# Designing a minibinder for a Clostridiaceae DUF421 domain-containing protein

The surface covered by the binder comprised an exposed β-strand edge, the neighbouring helix face and nearby loops. It belonged to a DUF421 domain-containing protein from a Clostridiaceae bacterium, and the binder was a 91-residue miniprotein.

Target sequence, possibly a single domain: MNLERDVDRWVLQELVTYYFGLGSENMEFNVSTDHCGNLTIHASGKIPFIDELPLDELRRSLNNGRAAEVELYYGQLAEVQQGEVNLQLLGDLIDWGKVTIANDVLYISVFRNNNL

Starting binder: DKEGKELNIKINNAEVKSLKKELKENGVLELYLEVEEAEEEKEEDKEELSEKLYDKLEKIREDFKKKGISKETFIVISQVLLRMPPSILNQ

This is the structural model for those sequences.
């Protein structure tokens, strides 16, 4: 299975970049699409200093709703935000996300409906 | 049948650090920035720099293939590392 849409690859890149920025030692990403093309990604990774994560802010970022203009200008926006450790661009590309923590592992799940 | 597709990507910290070291030691980040900066001057220089970049990346990819790292994983990690600011890579 490939990432057939550019936006699906962008969602994955934002997640990977976030975990890298947090210093995760082991990261796993399960990327799936259903027969309609809707995207689900389950990410997990052990995070140093996980107690310092602003969980309420992270959940809010993932659930503020999509921004169509972000899809149009993603490449330019990603260059401007290069080096930042946040989920703002990711949140603008997805419909919703969930964040949980267990045993120093940060779990992030995101969903994007590609049929809107 | 085209029902649902799944891709699993596992990224180990040791693999990330190893790739970052290889990219740094081979001058790939510096060459990548030279390719980006060459945009307005000379087409021949940009083509030559791009070819050098491809050659270096392919050599590194072959080494990581021997370690069992998939092409897809290598591409994702390399794209992330190459888009990082130079200050981060010099840590």
């Amino acid at each position: 299975m490939n990432l057939e849409r550019d936006v699906d690859r962008w969602v994955l890149q934002e997640l990977v970049t976030y975990y890298f920025g947090l210093g995760s030692e082991n990261m796993e990403f399960n990327v799936s699409t259903d027969h309609c093309g809707n995207l689900t990604i389950h990410a997990s990774g052990k995070i140093p200093f996980i107690d310092e994560l602003p969980l309420d802010e992270l959940r809010r970022s993932l659930n503020n709703g999509r921004a169509a203009e972000v899809e149009l200008y993603y490449g330019q926006l990603a260059e401007v935000q290069q080096g930042e450790v946040n989920l703002q661009l990711l949140g603008d590309l997805i419909d919703w996300g969930k964040v949980t923590i267990a045993n120093d592992v940060l779990y992030i799940s995101v969903f994007r409906n590609n049929n809107l | 049948d085209k029902e649902g597709k799944e891709l699993n990507i596992k990224i180990n910290n040791a693999e990330v650090k190893s790739l970052k070291k290889e990219l740094k030691e081979n001058g790939v980040l510096e060459l990548y920035l030279e390719v980006e900066e060459a945009e307005e001057e000379k087409e021949e220089d940009k083509e030559e720099l791009s070819e050098k970049l491809y050659d270096k990346l392919e050599k590194i990819r072959e080494d990581f293939k021997k370690k069992g790292i998939s092409k897809e994983t290598f591409i994702v990690i390399s794209q992330v590392l190459l888009r990082m600011p130079p200050s981060i890579l010099n840590q």

All structures and binding effects were computed, not measured, and may be mistaken. Each design edited the best binder so far, called the reference, and was compared with it.

## The strand edge and its flanks

The first design put glutamate in place of Gly4, which grazed the target's Thr33, Asp34 and His35, and lysine in place of Ile77, which had no lasting contact. Both together were predicted to be tolerated, and the starting binder remained the reference. Binder Glu4 rested against target Asp34 and His35, apparently adding little.

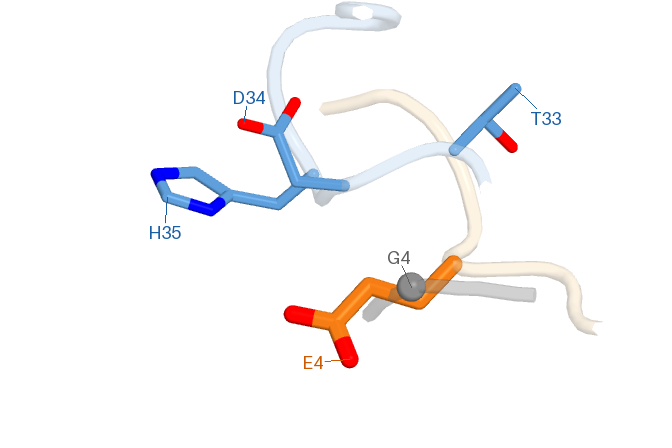
Glutamate (orange) in place of Gly4 (gray), with target Thr33, Asp34 and His35 (blue). Dashes in these pictures mark polar contacts in a single prediction; the text follows the consensus of the predictions, so the two can differ.

Next came aspartate in place of Lys5, which touched target Met1 and formed a salt bridge with target Glu4, and phenylalanine in place of Leu82, which brushed target Gln82. Predicted affinity held level, and neither was kept. The bridge disappeared, but the backbone hydrogen bond to target Thr33 survived, suggesting that the charge pair was dispensable.

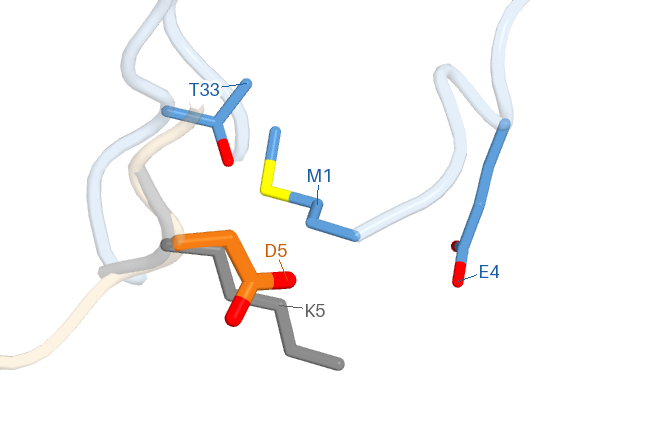
Aspartate in place of Lys5, with target Met1, Glu4 and Thr33.

Tyrosine went in place of both Ile9, backbone-bonded to target Phe29, and Asn12, which skimmed target Glu25 and Asn26. The pair was predicted to impair binding and was dropped. No reliable binding pose emerged; a bulky ring at position 9 may have crowded the paired strands, though either edit could have been responsible.

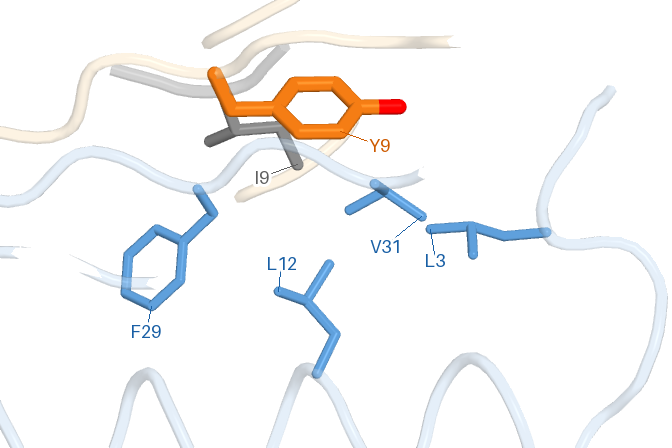
Tyrosine in place of Ile9, with target Leu3, Leu12, Phe29 and Val31.

Binder Asn8 and Lys10 lay against target Glu28, the asparagine also hydrogen-bonding to it. With leucine in place of Asn8 and glutamate in place of Lys10, predicted affinity hardly moved, and the reference stood. Leucine contacted target Glu28 and Asn30, while glutamate stayed beside Glu28 despite their like charges.

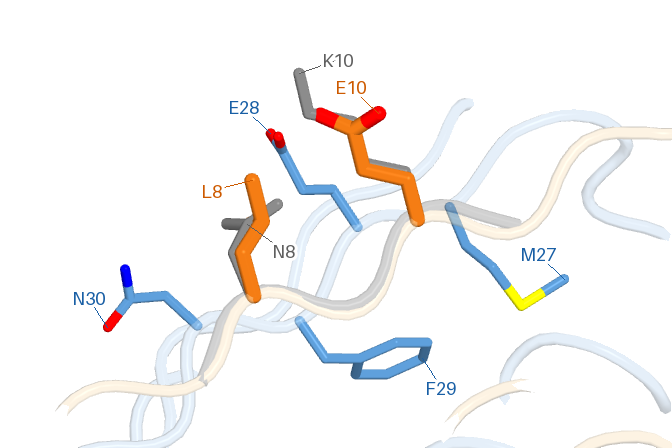
Leucine in place of Asn8 and glutamate in place of Lys10, with target Glu28 and Asn30.

## The helix face and the strand beside it

Leucine in place of Asn13, which contacted target Glu25, came with tyrosine in place of Val80, which sat against target Val16 and Phe20. Predicted affinity increased greatly, and this became the reference. Leucine preserved the Glu25 contacts, including a backbone bond, while tyrosine reached target Thr17 as well as Val16 and Phe20. The ring probably covered the helix more fully, although neither edit was tested alone.

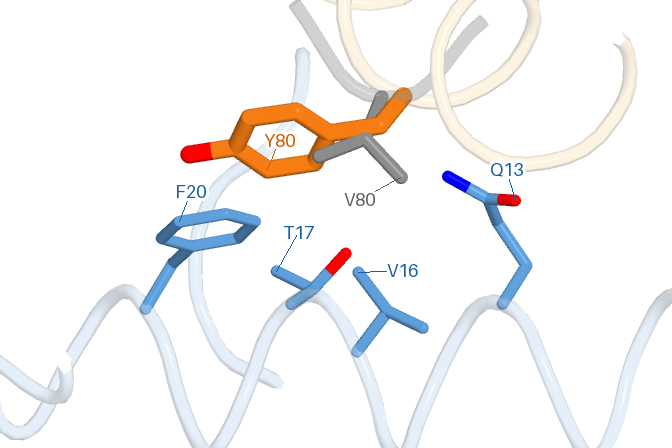
Tyrosine in place of Val80, with target Gln13, Val16, Thr17 and Phe20.

Serine was tried in place of both Glu6, hydrogen-bonded to target Asn30, and Pro85, which leaned on target Gln82. The design was about as likely to bind, by the model, and was set aside. Those contacts gave way to others, including a backbone bond from binder Ser6 to target Asn2, perhaps an even trade.

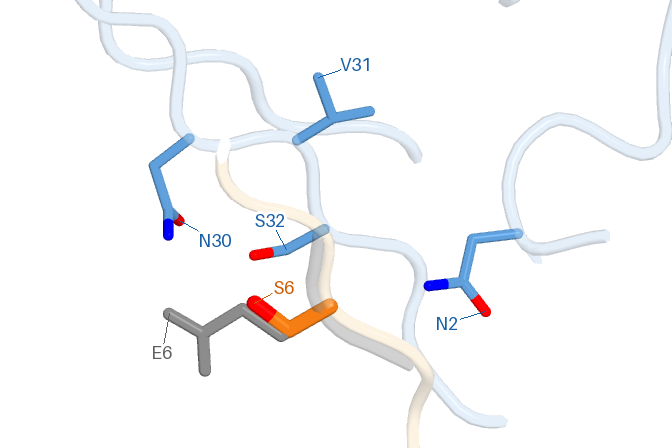
Serine in place of Glu6, with target Asn2, Asn30 and Ser32.

Aspartate in place of Gln79, in slight contact with target Arg9 and Gln13, accompanied valine in place of Tyr80, which covered target Val16, Thr17 and Phe20. The combination was predicted to be damaging and was discarded. Aspartate gained a salt bridge to Arg9 and a hydrogen bond to Gln13, but valine reached only Gln13 and Val16. The polar gains seemingly could not offset losing the ring.

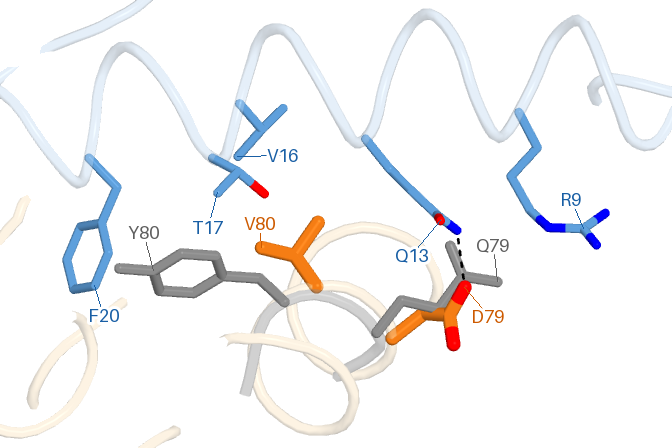
Valine in place of Tyr80 and aspartate in place of Gln79, with target Arg9, Gln13 and Phe20.

Another design had valine in place of Leu7, which rested on target Leu3, and threonine in place of Val76, which grazed target Leu12, Gln13 and Val16. It was predicted to improve binding and became the reference. Valine met target Asn2 and kept the backbone bond to target Val31; threonine contacted Leu12 and made a backbone hydrogen bond with Gln13. Binder Glu72 also gained a salt bridge to target Arg9, so the binder's helix may have seated better.

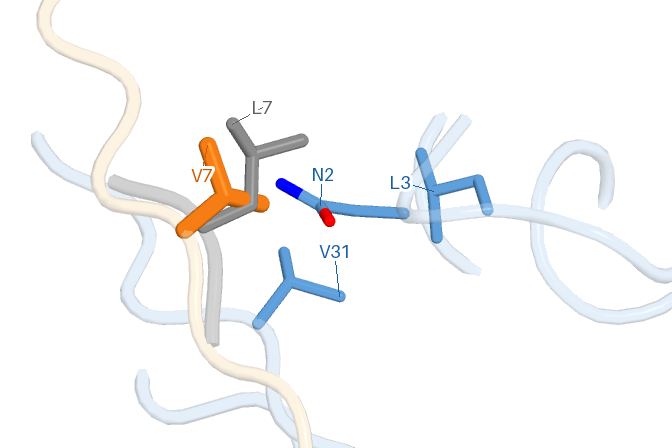
Valine in place of Leu7, with target Asn2, Leu3 and Val31.

Valine then went in place of Glu72, the partner of target Arg9, and isoleucine in place of Tyr80, still lying across the target helix. Predicted affinity decreased sharply, and both were rejected. The salt bridge vanished, and isoleucine missed target Thr17 and Phe20. This again suggested that a branched aliphatic side chain could not match the ring, though the lost bridge may have contributed.

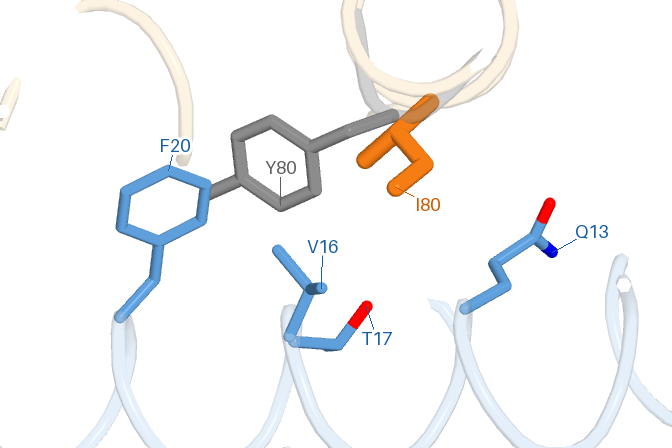
Isoleucine in place of Tyr80, with target Gln13, Val16, Thr17 and Phe20.

Leucine in place of Ile11, nestled among target Val16, Phe20, Met27 and Phe29, was paired with glutamine in place of Arg83, which brushed target Tyr74 and Ala78. The design was less likely to bind, by the model, and was not kept. Leucine had the same neighbours and glutamine made only glancing contacts. Binder Thr76 left target Leu12, but the contacts offered no clear explanation.

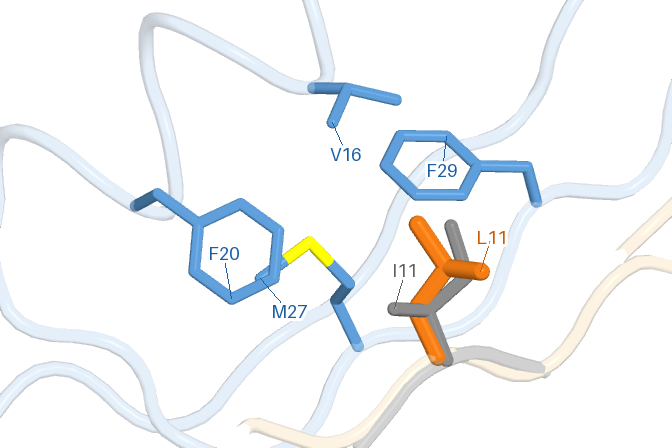
Leucine in place of Ile11, with target Val16, Phe20, Met27 and Phe29.

## Polar surfaces of the strand, helix and loops

Asparagine went in place of Lys2, which skimmed target Glu4 and His35, and isoleucine in place of Glu6, which contacted target Asn30 and Ser32. The edits were predicted to be tolerated but were not carried forward. Asparagine made no lasting contact and isoleucine gave up the Asn30 hydrogen bond, which again appeared expendable.

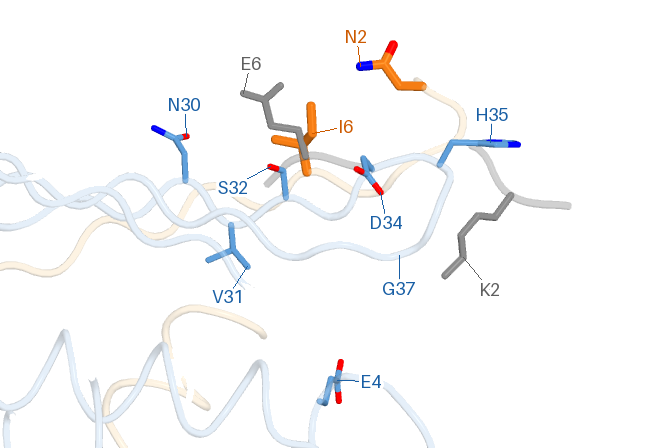
Isoleucine in place of Glu6 and asparagine in place of Lys2, with target Asn30, Ser32 and His35.

Methionine in place of Glu6, still bonded to target Asn30, came with alanine in place of Pro85, still against target Gln82. This was predicted to be advantageous and became the reference. Methionine only grazed the target strand and alanine had no stable contact, but binder Arg83 now hydrogen-bonded to target Thr17, and binder Met84 met target Gly83. The benefit was possibly indirect, since serines at both positions had brought none.

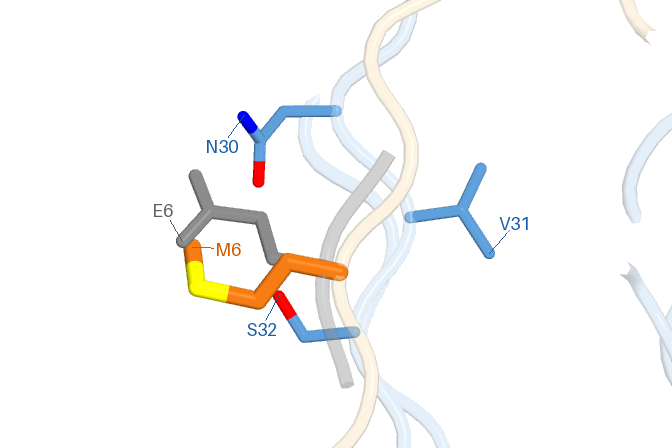
Methionine in place of Glu6, with target Asn30, Val31 and Ser32.

Two neighbours of target Glu28 changed again, with aspartate in place of Asn8 and glutamate in place of Lys10. Predicted affinity was about the same, leaving the reference unchanged. Aspartate hydrogen-bonded to target Asn30, and glutamate remained by Glu28, where water may have softened the repulsion.

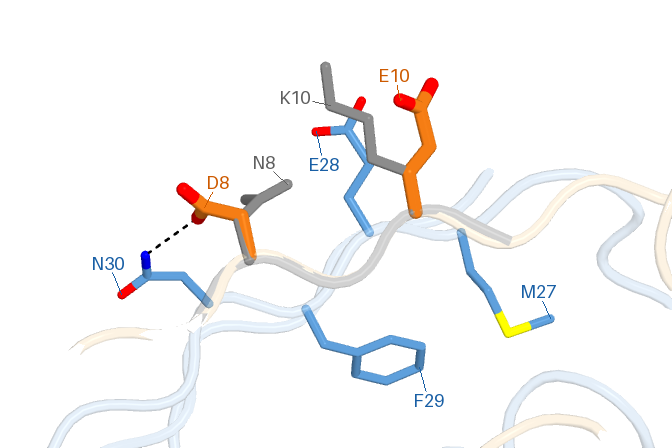
Aspartate in place of Asn8 and glutamate in place of Lys10, with target Glu28 and Asn30.

Glutamine in place of Lys2, which brushed target His35, accompanied alanine in place of Arg83, which engaged target Glu14, Thr17 and Gly83. The pair was predicted to impair binding and was dropped. Glutamine still brushed His35, whereas alanine lost the Glu14 salt bridge and Thr17 hydrogen bond, the likelier cause.

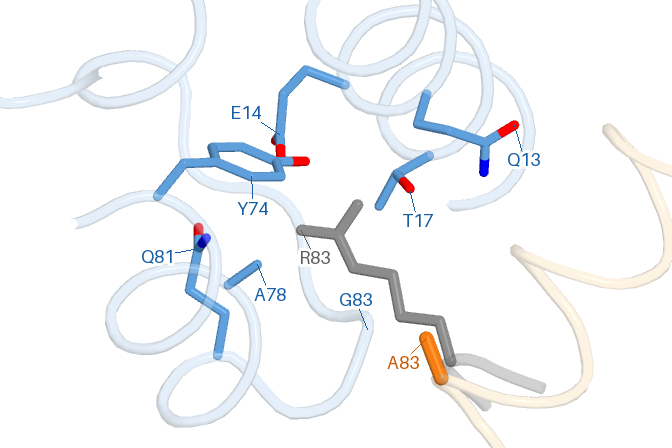
Alanine in place of Arg83, with target Glu14, Thr17 and Gly83.

Leucine went in place of Asp1, which grazed target His35, and glutamine in place of Thr76, backbone-bonded to target Gln13. The design was far less likely to bind, by the model, and was discarded. It could not be placed reliably on the target. Glutamine may have been too long for a site that accepted valine and threonine, though its effect was not isolated.

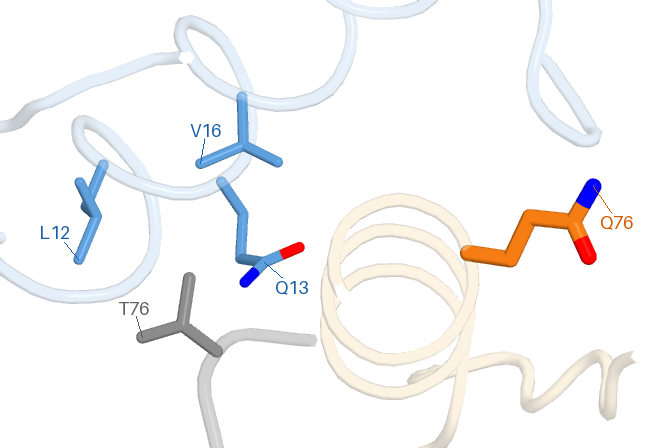
Glutamine in place of Thr76, overlaid on the reference pose, with target Leu12, Gln13 and Val16.

Glutamate in place of Lys10, against target Glu28, was combined with glutamine in place of Asn12, which skimmed target Glu25 and Asn26. Predicted affinity stayed level, and the reference was retained. Glutamine settled against Asn26, and the like charge beside Glu28 again had no evident cost.

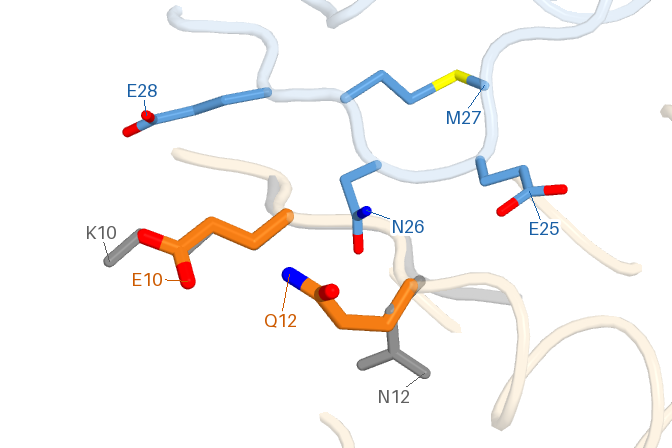
Glutamate in place of Lys10 and glutamine in place of Asn12, with target Asn26 and Glu28.

## The whole interface

The best design carried Met6, Val7, Leu13, Thr76, Tyr80 and Ala85. Its interface was confidently modelled, and it was predicted to be far more likely to bind than the starting binder.

Final binder: DKEGKMVNIKINLAEVKSLKKELKENGVLELYLEVEEAEEEKEEDKEELSEKLYDKLEKIREDFKKKGISKETFITISQYLLRMAPSILNQ

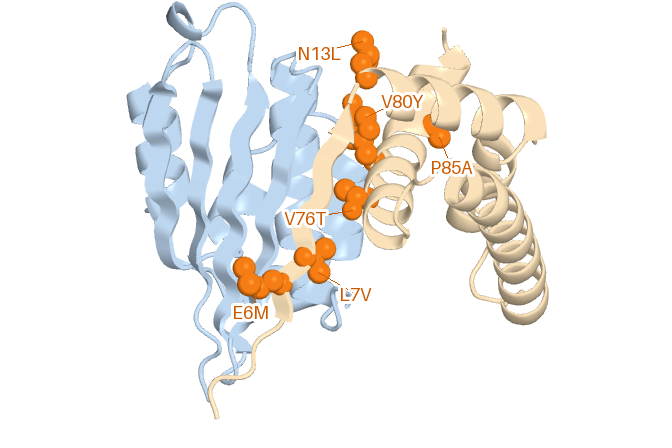
The final complex, with the target pale blue, the binder pale orange and changed side chains as orange spheres.

The predictions favored a binder strand whose backbone paired with the target's edge through positions 5, 7, 9, 11 and 13, with branched hydrophobic side chains at 7, 9 and 11. Against the target helix, they favored compact threonine at binder position 76, tyrosine at 80 spanning target Val16, Thr17 and Phe20, and arginine at 83 reaching target Glu14 and Thr17. Binder positions 6, 8 and 10 accepted varied chemistry.

The predictions went against designs with tyrosines at binder positions 9 and 12, leucine at 11, glutamine at 76, valine at 72, or loss of Tyr80 or Arg83. Because edits came in pairs, each single-position preference remained an inference.